Designing a nanobody against YoeB

The target is a putative YoeB mRNA interferase from the Bacteroidota/Chlorobiota group. The binding site spans a helical face, nearby strands and several loops.

Target sequence: MRLVRLDPDAVRDLAWWKGRHPQSVHKVVDLIDSIQHRPFDGPGNPEPLIGQLKGLWSRRIDDTHWLVYDVTADGIRVLACRYKLDEG

Starting nanobody (VHH): QVQLQESGGGLVQAGGSLRLSCAASGSVSGILNMDWDRQAPGKQRELVATIEDGGSLTYADSVKGRFTISRDNAKNTVYLQMNSLKPEDTAVYYCNASKRKIPLGTDEYWGQGTQVTVSS

The predicted pose of the binder on its target:
């Protein structure tokens, strides 16, 4: 239903995953599908981001990587899928 | 913002060995991985090996068991030890790095490449 658009950075991140960690590609695709249907609930522990990224949302890809997206009136914008949180 | 300098390429006989180096300089904090890629004439560039900031290693199937990527963090340098070289390993070898952008995104940096030629 919702249109999904990947930013150029997110496309590059996905290409990086494809050559090295193909299971992560499958996870990213599954998360995007979930976001398209339920943008604020579902797998990957959806959380709103704070600080400089306020207004954006995250879903966990693995122990150290997150997918970052924005929910707009027109759809879903994926900004990154190789993001690392600044916490230990 | 990051400069990558490759060295160690050259001409070697099949079965021989070479060690490539890639020294990173400039703003090196936030590097997520350093990779070796290669491009043979008339072919697409392909991943050879990756070392990630957490230590995880990835190798292309065609080089597993023959090539080893390693890192010296004190020198901001990665190495590619290439053993049991074959003529099909002939290519320009490129070092590249991904670096985190603040607040979001990733930048990619590439060296100029070093020629490796493996003769029969």
């Amino acid at each position: 239903m919702r249109l999904v658009r990947l930013d150029p950075d997110a496309v590059r991140d996905l290409a990086w995953w494809k050559g090295r960690h193909p299971q992560s590609v499958h996870k990213v695709v599954d998360l995007i599908d979930s976001i398209q249907h339920r943008p604020f609930d579902g797998p990957g522990n959806p959380e709103p981001l704070i600080g400089q990224l306020k207004g954006l949302w995250s879903r966990r890809i693995d122990d150290t990587h997150w997918l970052v997206y924005d929910v707009t009136a027109d759809g879903i914008r994926v900004l990154a899928c190789r993001y690392k949180l600044d916490e230990g | 913002q990051v400069q990558l300098q490759e060295s160690g390429g050259g001409l070697v006989q099949a079965g021989g060995s070479l060690r490539l180096s890639c020294a990173a300089s400039g703003s090196v904090s936030g590097i997520l991985n350093m990779d070796w890629d290669r491009q043979a004439p008339g072919k697409q560039r392909e991943l050879v090996a990756t070392i990630e900031d957490g230590g995880s290693l990835t190798y292309a199937d065609s080089v597993k068991g023959r090539f080893t990527i390693s890192r010296d963090n004190a020198k901001n340098t990665v190495y590619l030890q290439m053993n049991s070289l074959k003529p099909e390993d002939t290519a320009v070898y490129y070092c590249n790095a991904s670096k985190r952008k603040i607040p979001l995104g990733t930048d990619e940096y590439w060296g100029q490449g070093t020629q490796v030629t493996v003769s029969s």

Numbering is sequential along each chain, without an antibody scheme. All structures and outcomes here are computed, and none has been checked by experiment. Each mutant is built on the running best and compared with it.

We begin with K101→R in the binder's CDR3, where the lysine forms a salt bridge with target D9. The substitution is predicted to be beneficial, and it enters the running best. Arginine keeps the bridge despite lying near the positive target R12, and its broad guanidinium group may engage the carboxylate better.

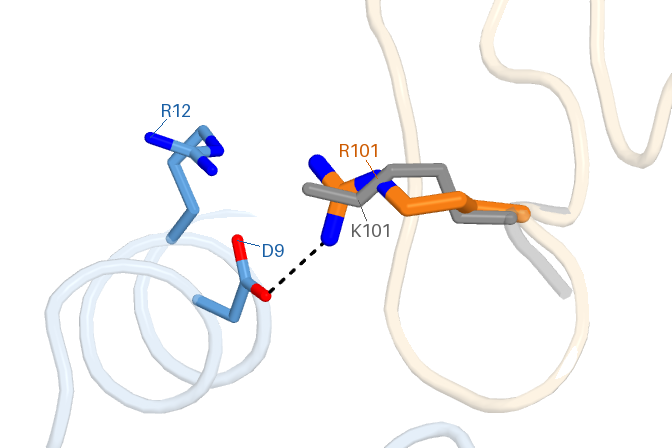
K101→R with target D9 and R12; close-ups show the old side chain in gray, the new in orange and target residues in blue. In every panel, a dashed line is a polar contact in that particular model; some don't hold up in repeat predictions, and the text doesn't count them.

In CDR1, N33→G removes a side chain that rests against target W16 and hydrogen-bonds to target R82. This is computed to be unfavorable. Glycine makes no lasting contact, and binder L32 and E52 also lose contacts, so the asparagine probably helps position its neighbors.

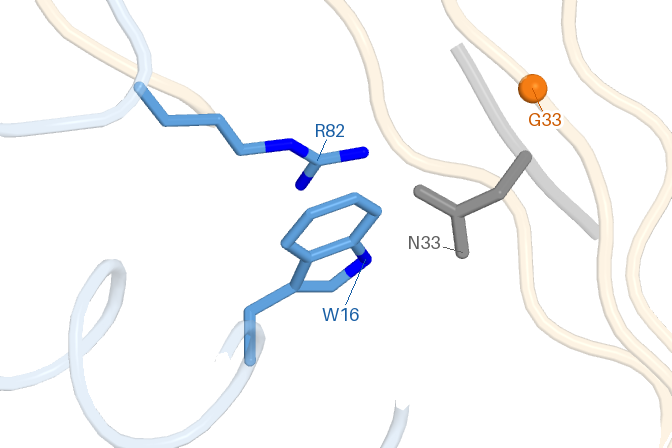
N33→G with target W16 and R82.

T106→N alters a CDR3 residue that only grazes target D9, R12 and D13. The mutant is predicted to bind much more weakly. Asparagine gains a hydrogen bond to D13, so the contacts do not explain the loss.

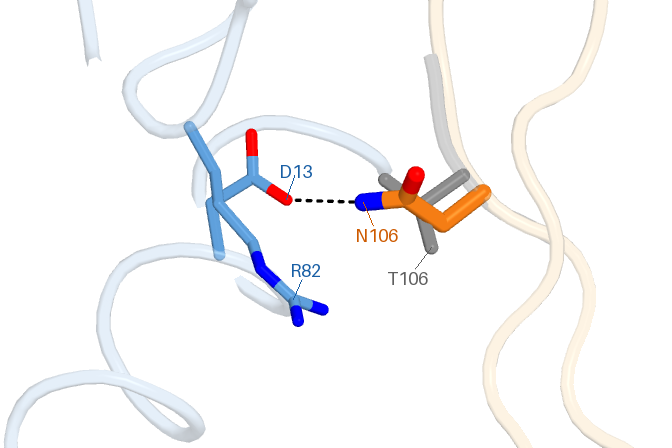
T106→N with target D13 and R82.

L32→K puts a charge in CDR1, where leucine lies against target R82 and K84. The change is predicted to be neutral and is not kept. Lysine still packs against R82 and hydrogen-bonds to its backbone, perhaps offsetting the repulsion between their charges.

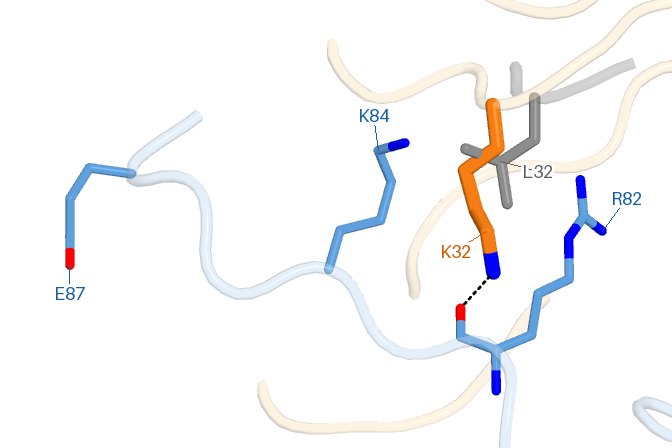
L32→K with target R82, K84 and E87.

L104→G strips away a CDR3 side chain nestled among target L53, V68, L79, A80 and Y83. It is expected to hurt greatly. No reliable binding arrangement emerges, which suggests that filling this hydrophobic pocket anchors the nanobody.

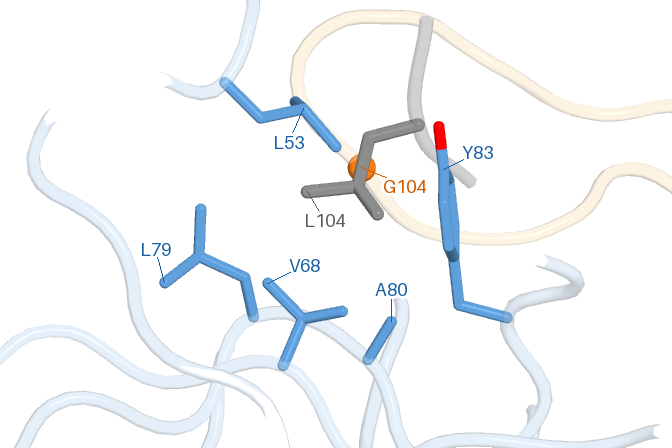
L104→G with target L53, V68, L79, A80 and Y83.

The next mutant pairs S56→Y in CDR2 with T106→N. The serine brushes target H21, and the threonine brushes target D9, R12 and D13. Together they are predicted to be highly deleterious, and the binder's placement becomes uncertain. Since T106→N fares badly alone, we cannot judge the tyrosine.

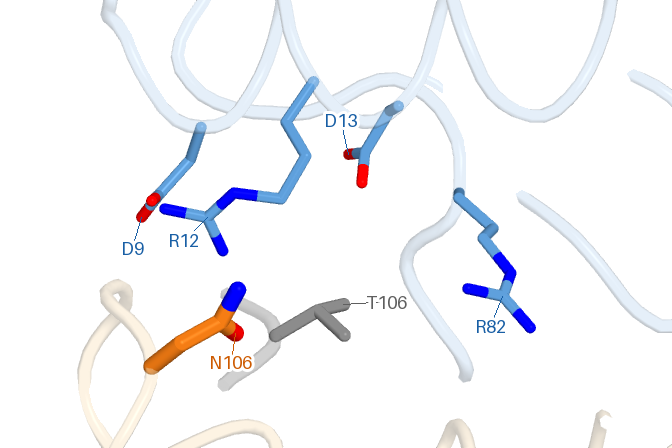
T106→N from the double mutant, with target D9, R12, D13 and R82.

S56→T adds a methyl group to that same serine near target H21. This mutant is predicted to bind more tightly and becomes the running best. Threonine also makes only slight contact with H21, leaving the gain without an evident cause.

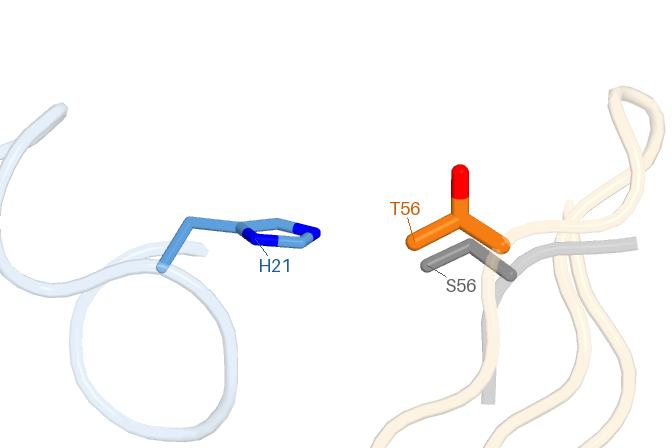
S56→T with target H21.

D35→K reverses a CDR1 charge that forms a salt bridge with target R20. The reversal is computed to be strongly unfavorable. The complex has no convincing geometry, presumably because an attraction to R20 has become a repulsion.

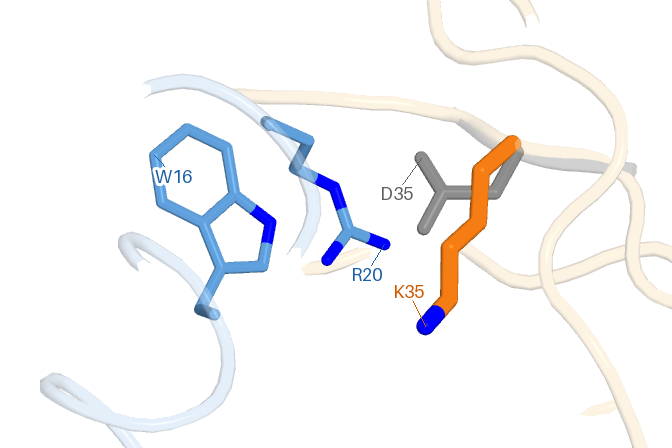
D35→K, laid onto the earlier design's pose, with target W16 and R20.

S98→D and T106→V come together in CDR3. In the running best, the serine lightly touches target W16 and R82, and the threonine has a backbone hydrogen bond to target R12. The pair is predicted to be advantageous, and both are carried forward. D98 packs against R82 and forms a salt bridge with it, V106 skims R12, D13 and R82, and binder N33 loses its packing on W16. Charge pairing may help, but neither substitution can be credited alone.

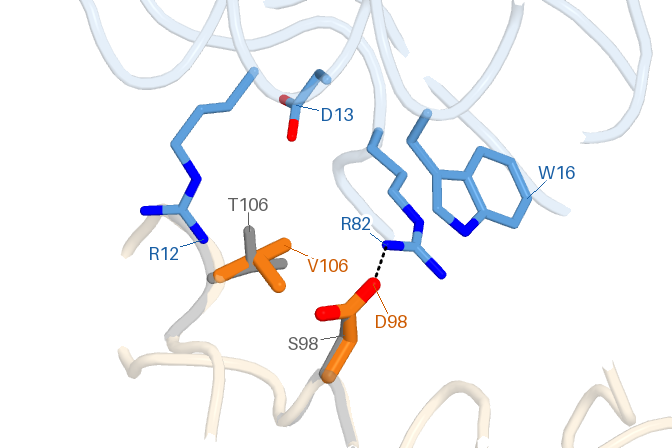
T106→V and S98→D with target R12, D13, W16 and R82.

I102→F and L104→I change two hydrophobic CDR3 residues, the first just reaching target Q52 and the second filling the pocket. The combination is predicted to be tolerated, with no gain, and is set aside. F102 remains marginal to Q52, while I104 keeps its pocket contacts except with L53. Binder T50 and T58 stop packing against target R20. The pocket seems to accept another branched aliphatic side chain, at least in this pairing.

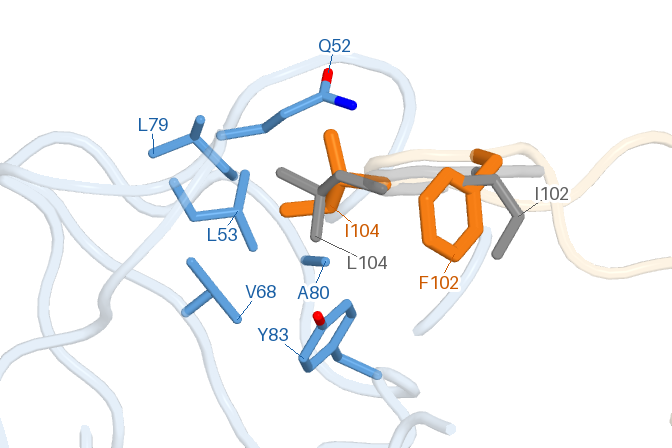
L104→I and I102→F with target Q52, L53, V68, L79, A80 and Y83.

D98→W replaces the aspartate paired with target R82 by a large aromatic residue. This is expected to hurt. Tryptophan lies against target W16, as binder N33 now does again, but the position no longer engages R82. The bulky ring may fit poorly here.

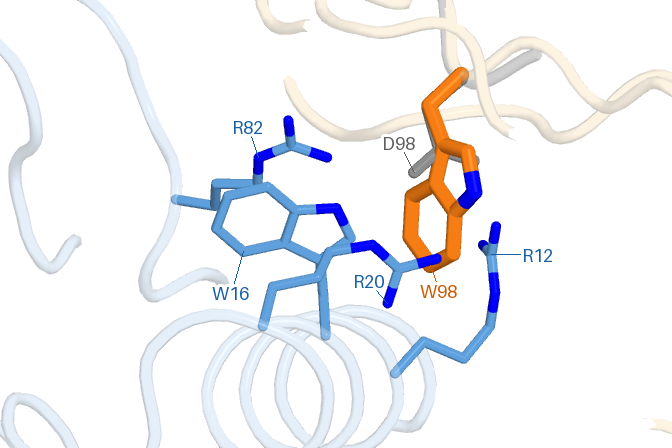
D98→W with target R12, W16, R20 and R82.

D98→E lengthens the same partner of target R82 by one carbon. The prediction is for much weaker binding. Glutamate keeps the salt bridge and hydrogen-bonds to target W16, but its packing against R82 goes, as does that of binder T50 against target R20. The extra length may shift the interface, and the right charge is apparently not enough.

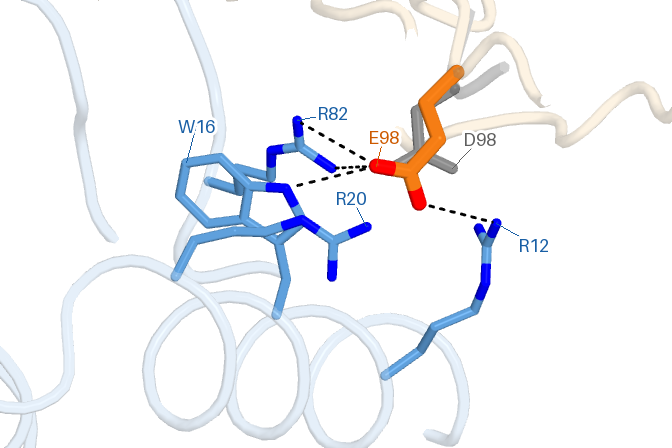
D98→E with target R12, W16, R20 and R82.

I102→G removes the side chain at the fringe of target Q52. The substitution is predicted to be severely damaging. Glycine holds no persistent contact, binder T50 and T58 lose their packing on target R20, and binder R100 loses a hydrogen bond to the backbone of target K84. Such scattered losses suggest that a large residue here supports the shape of CDR3.

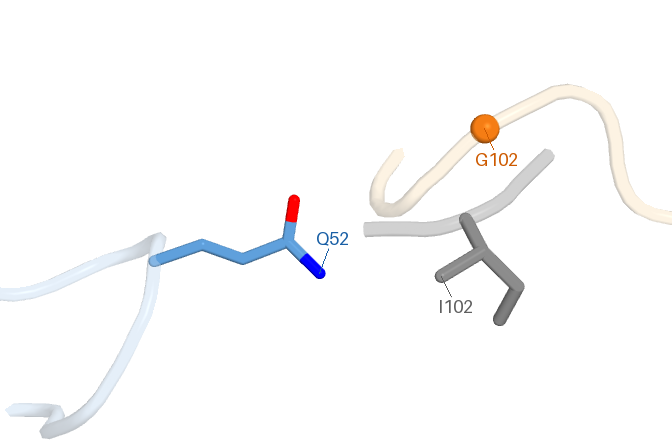
I102→G with target Q52.

E52→V in CDR2 is combined with R100→E in CDR3. The glutamate packs against target W16 and hydrogen-bonds to target H21, while the arginine binds the target's K84 backbone and forms a salt bridge with its D86. This mutant is computed to be very unfavorable. V52 hardly reaches W16 or H21, E100 has no stable partner, and binder T58 loses its packing on target R20. Repulsion from D86 is plausible, though either substitution could be responsible.

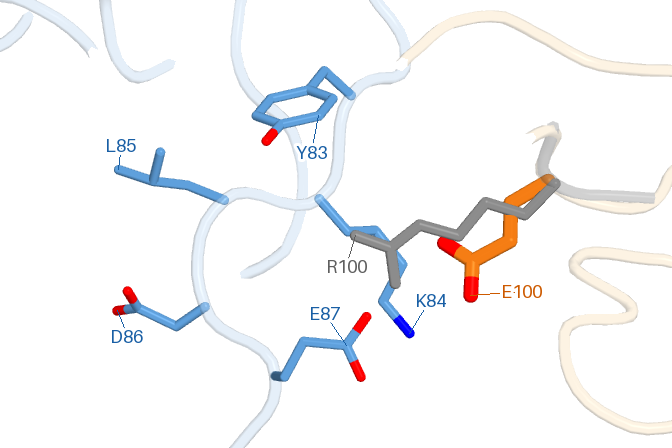
R100→E from the double mutant, with target Y83, K84, L85, D86 and E87.

E52→T changes only the glutamate that contacts target W16 and H21. It is predicted to be strongly deleterious. No dependable docking is found, and threonine, like valine, is probably too short to engage both residues.

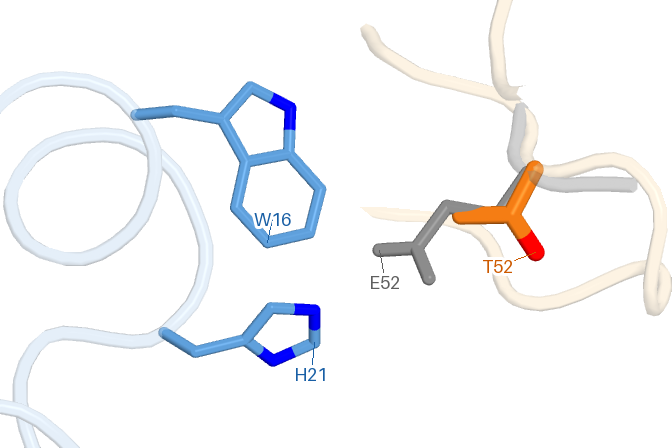
E52→T, laid onto the earlier design's pose, with target W16 and H21.

D98→G removes the acidic side chain that pairs with target R82. The effect is predicted to be neutral, so the running best keeps D98. Glycine makes no consistent contact. Binder N33 regains its packing on target W16, and binder V106 packs against R82 while binder L32 ceases to. The salt bridge thus looks dispensable, and the losses with tryptophan and glutamate more likely reflect their size.

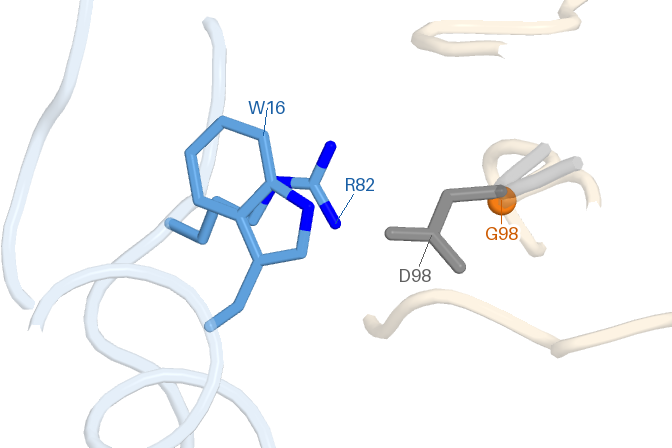
D98→G with target W16 and R82.

D53→E extends a CDR2 residue that now only grazes target K84. Binding is expected to be about the same, and the aspartate stays. Glutamate is just as loosely associated with K84, suggesting that this position is peripheral.

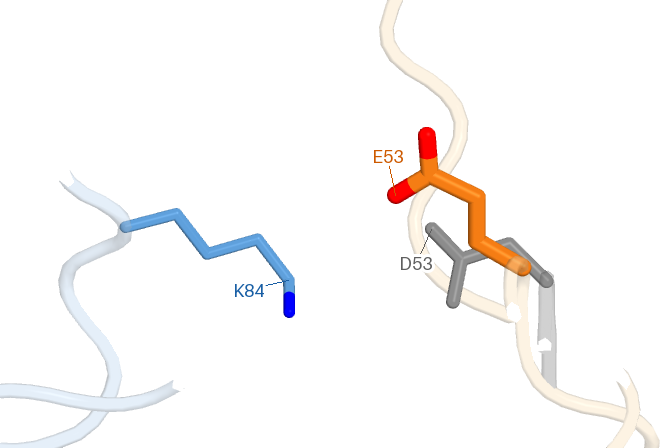
D53→E with target K84.

The best design overall carries S56→T, S98→D, K101→R and T106→V. It is predicted to be far more favorable than the starting nanobody, and its interface is modelled with confidence.

Final sequence: QVQLQESGGGLVQAGGSLRLSCAASGSVSGILNMDWDRQAPGKQRELVATIEDGGTLTYADSVKGRFTISRDNAKNTVYLQMNSLKPEDTAVYYCNADKRRIPLGVDEYWGQGTQVTVSS

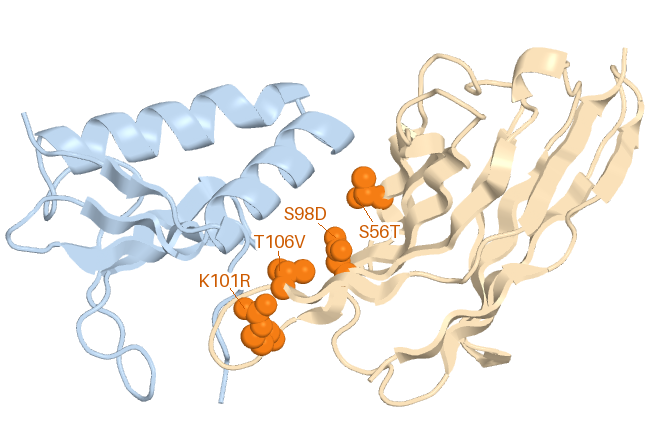
The whole final complex, with the target in pale blue, the binder in pale orange and the side chains that differ from the start as orange spheres.

For this target, the predictions favor a branched hydrophobic side chain at binder position 104, filling the pocket of target L53, V68, L79, A80 and Y83, and a large hydrophobic residue at 102. On the helical face, they favor binder D35 opposite target R20, binder E52 reaching target W16 and H21, and binder R101 opposite target D9. Binder N33 appears valuable beside target R82, and binder R100 complements target D86, although its contribution is not isolated.

The predictions also favor threonine at binder position 56 and a small residue at 98, with valine at 106 in the best combination. Binder positions 32 and 53 appear more forgiving. They argue against glycine at 33, 102 or 104, a positive charge at 35, a short side chain at 52, a large or long one at 98, and asparagine at 106.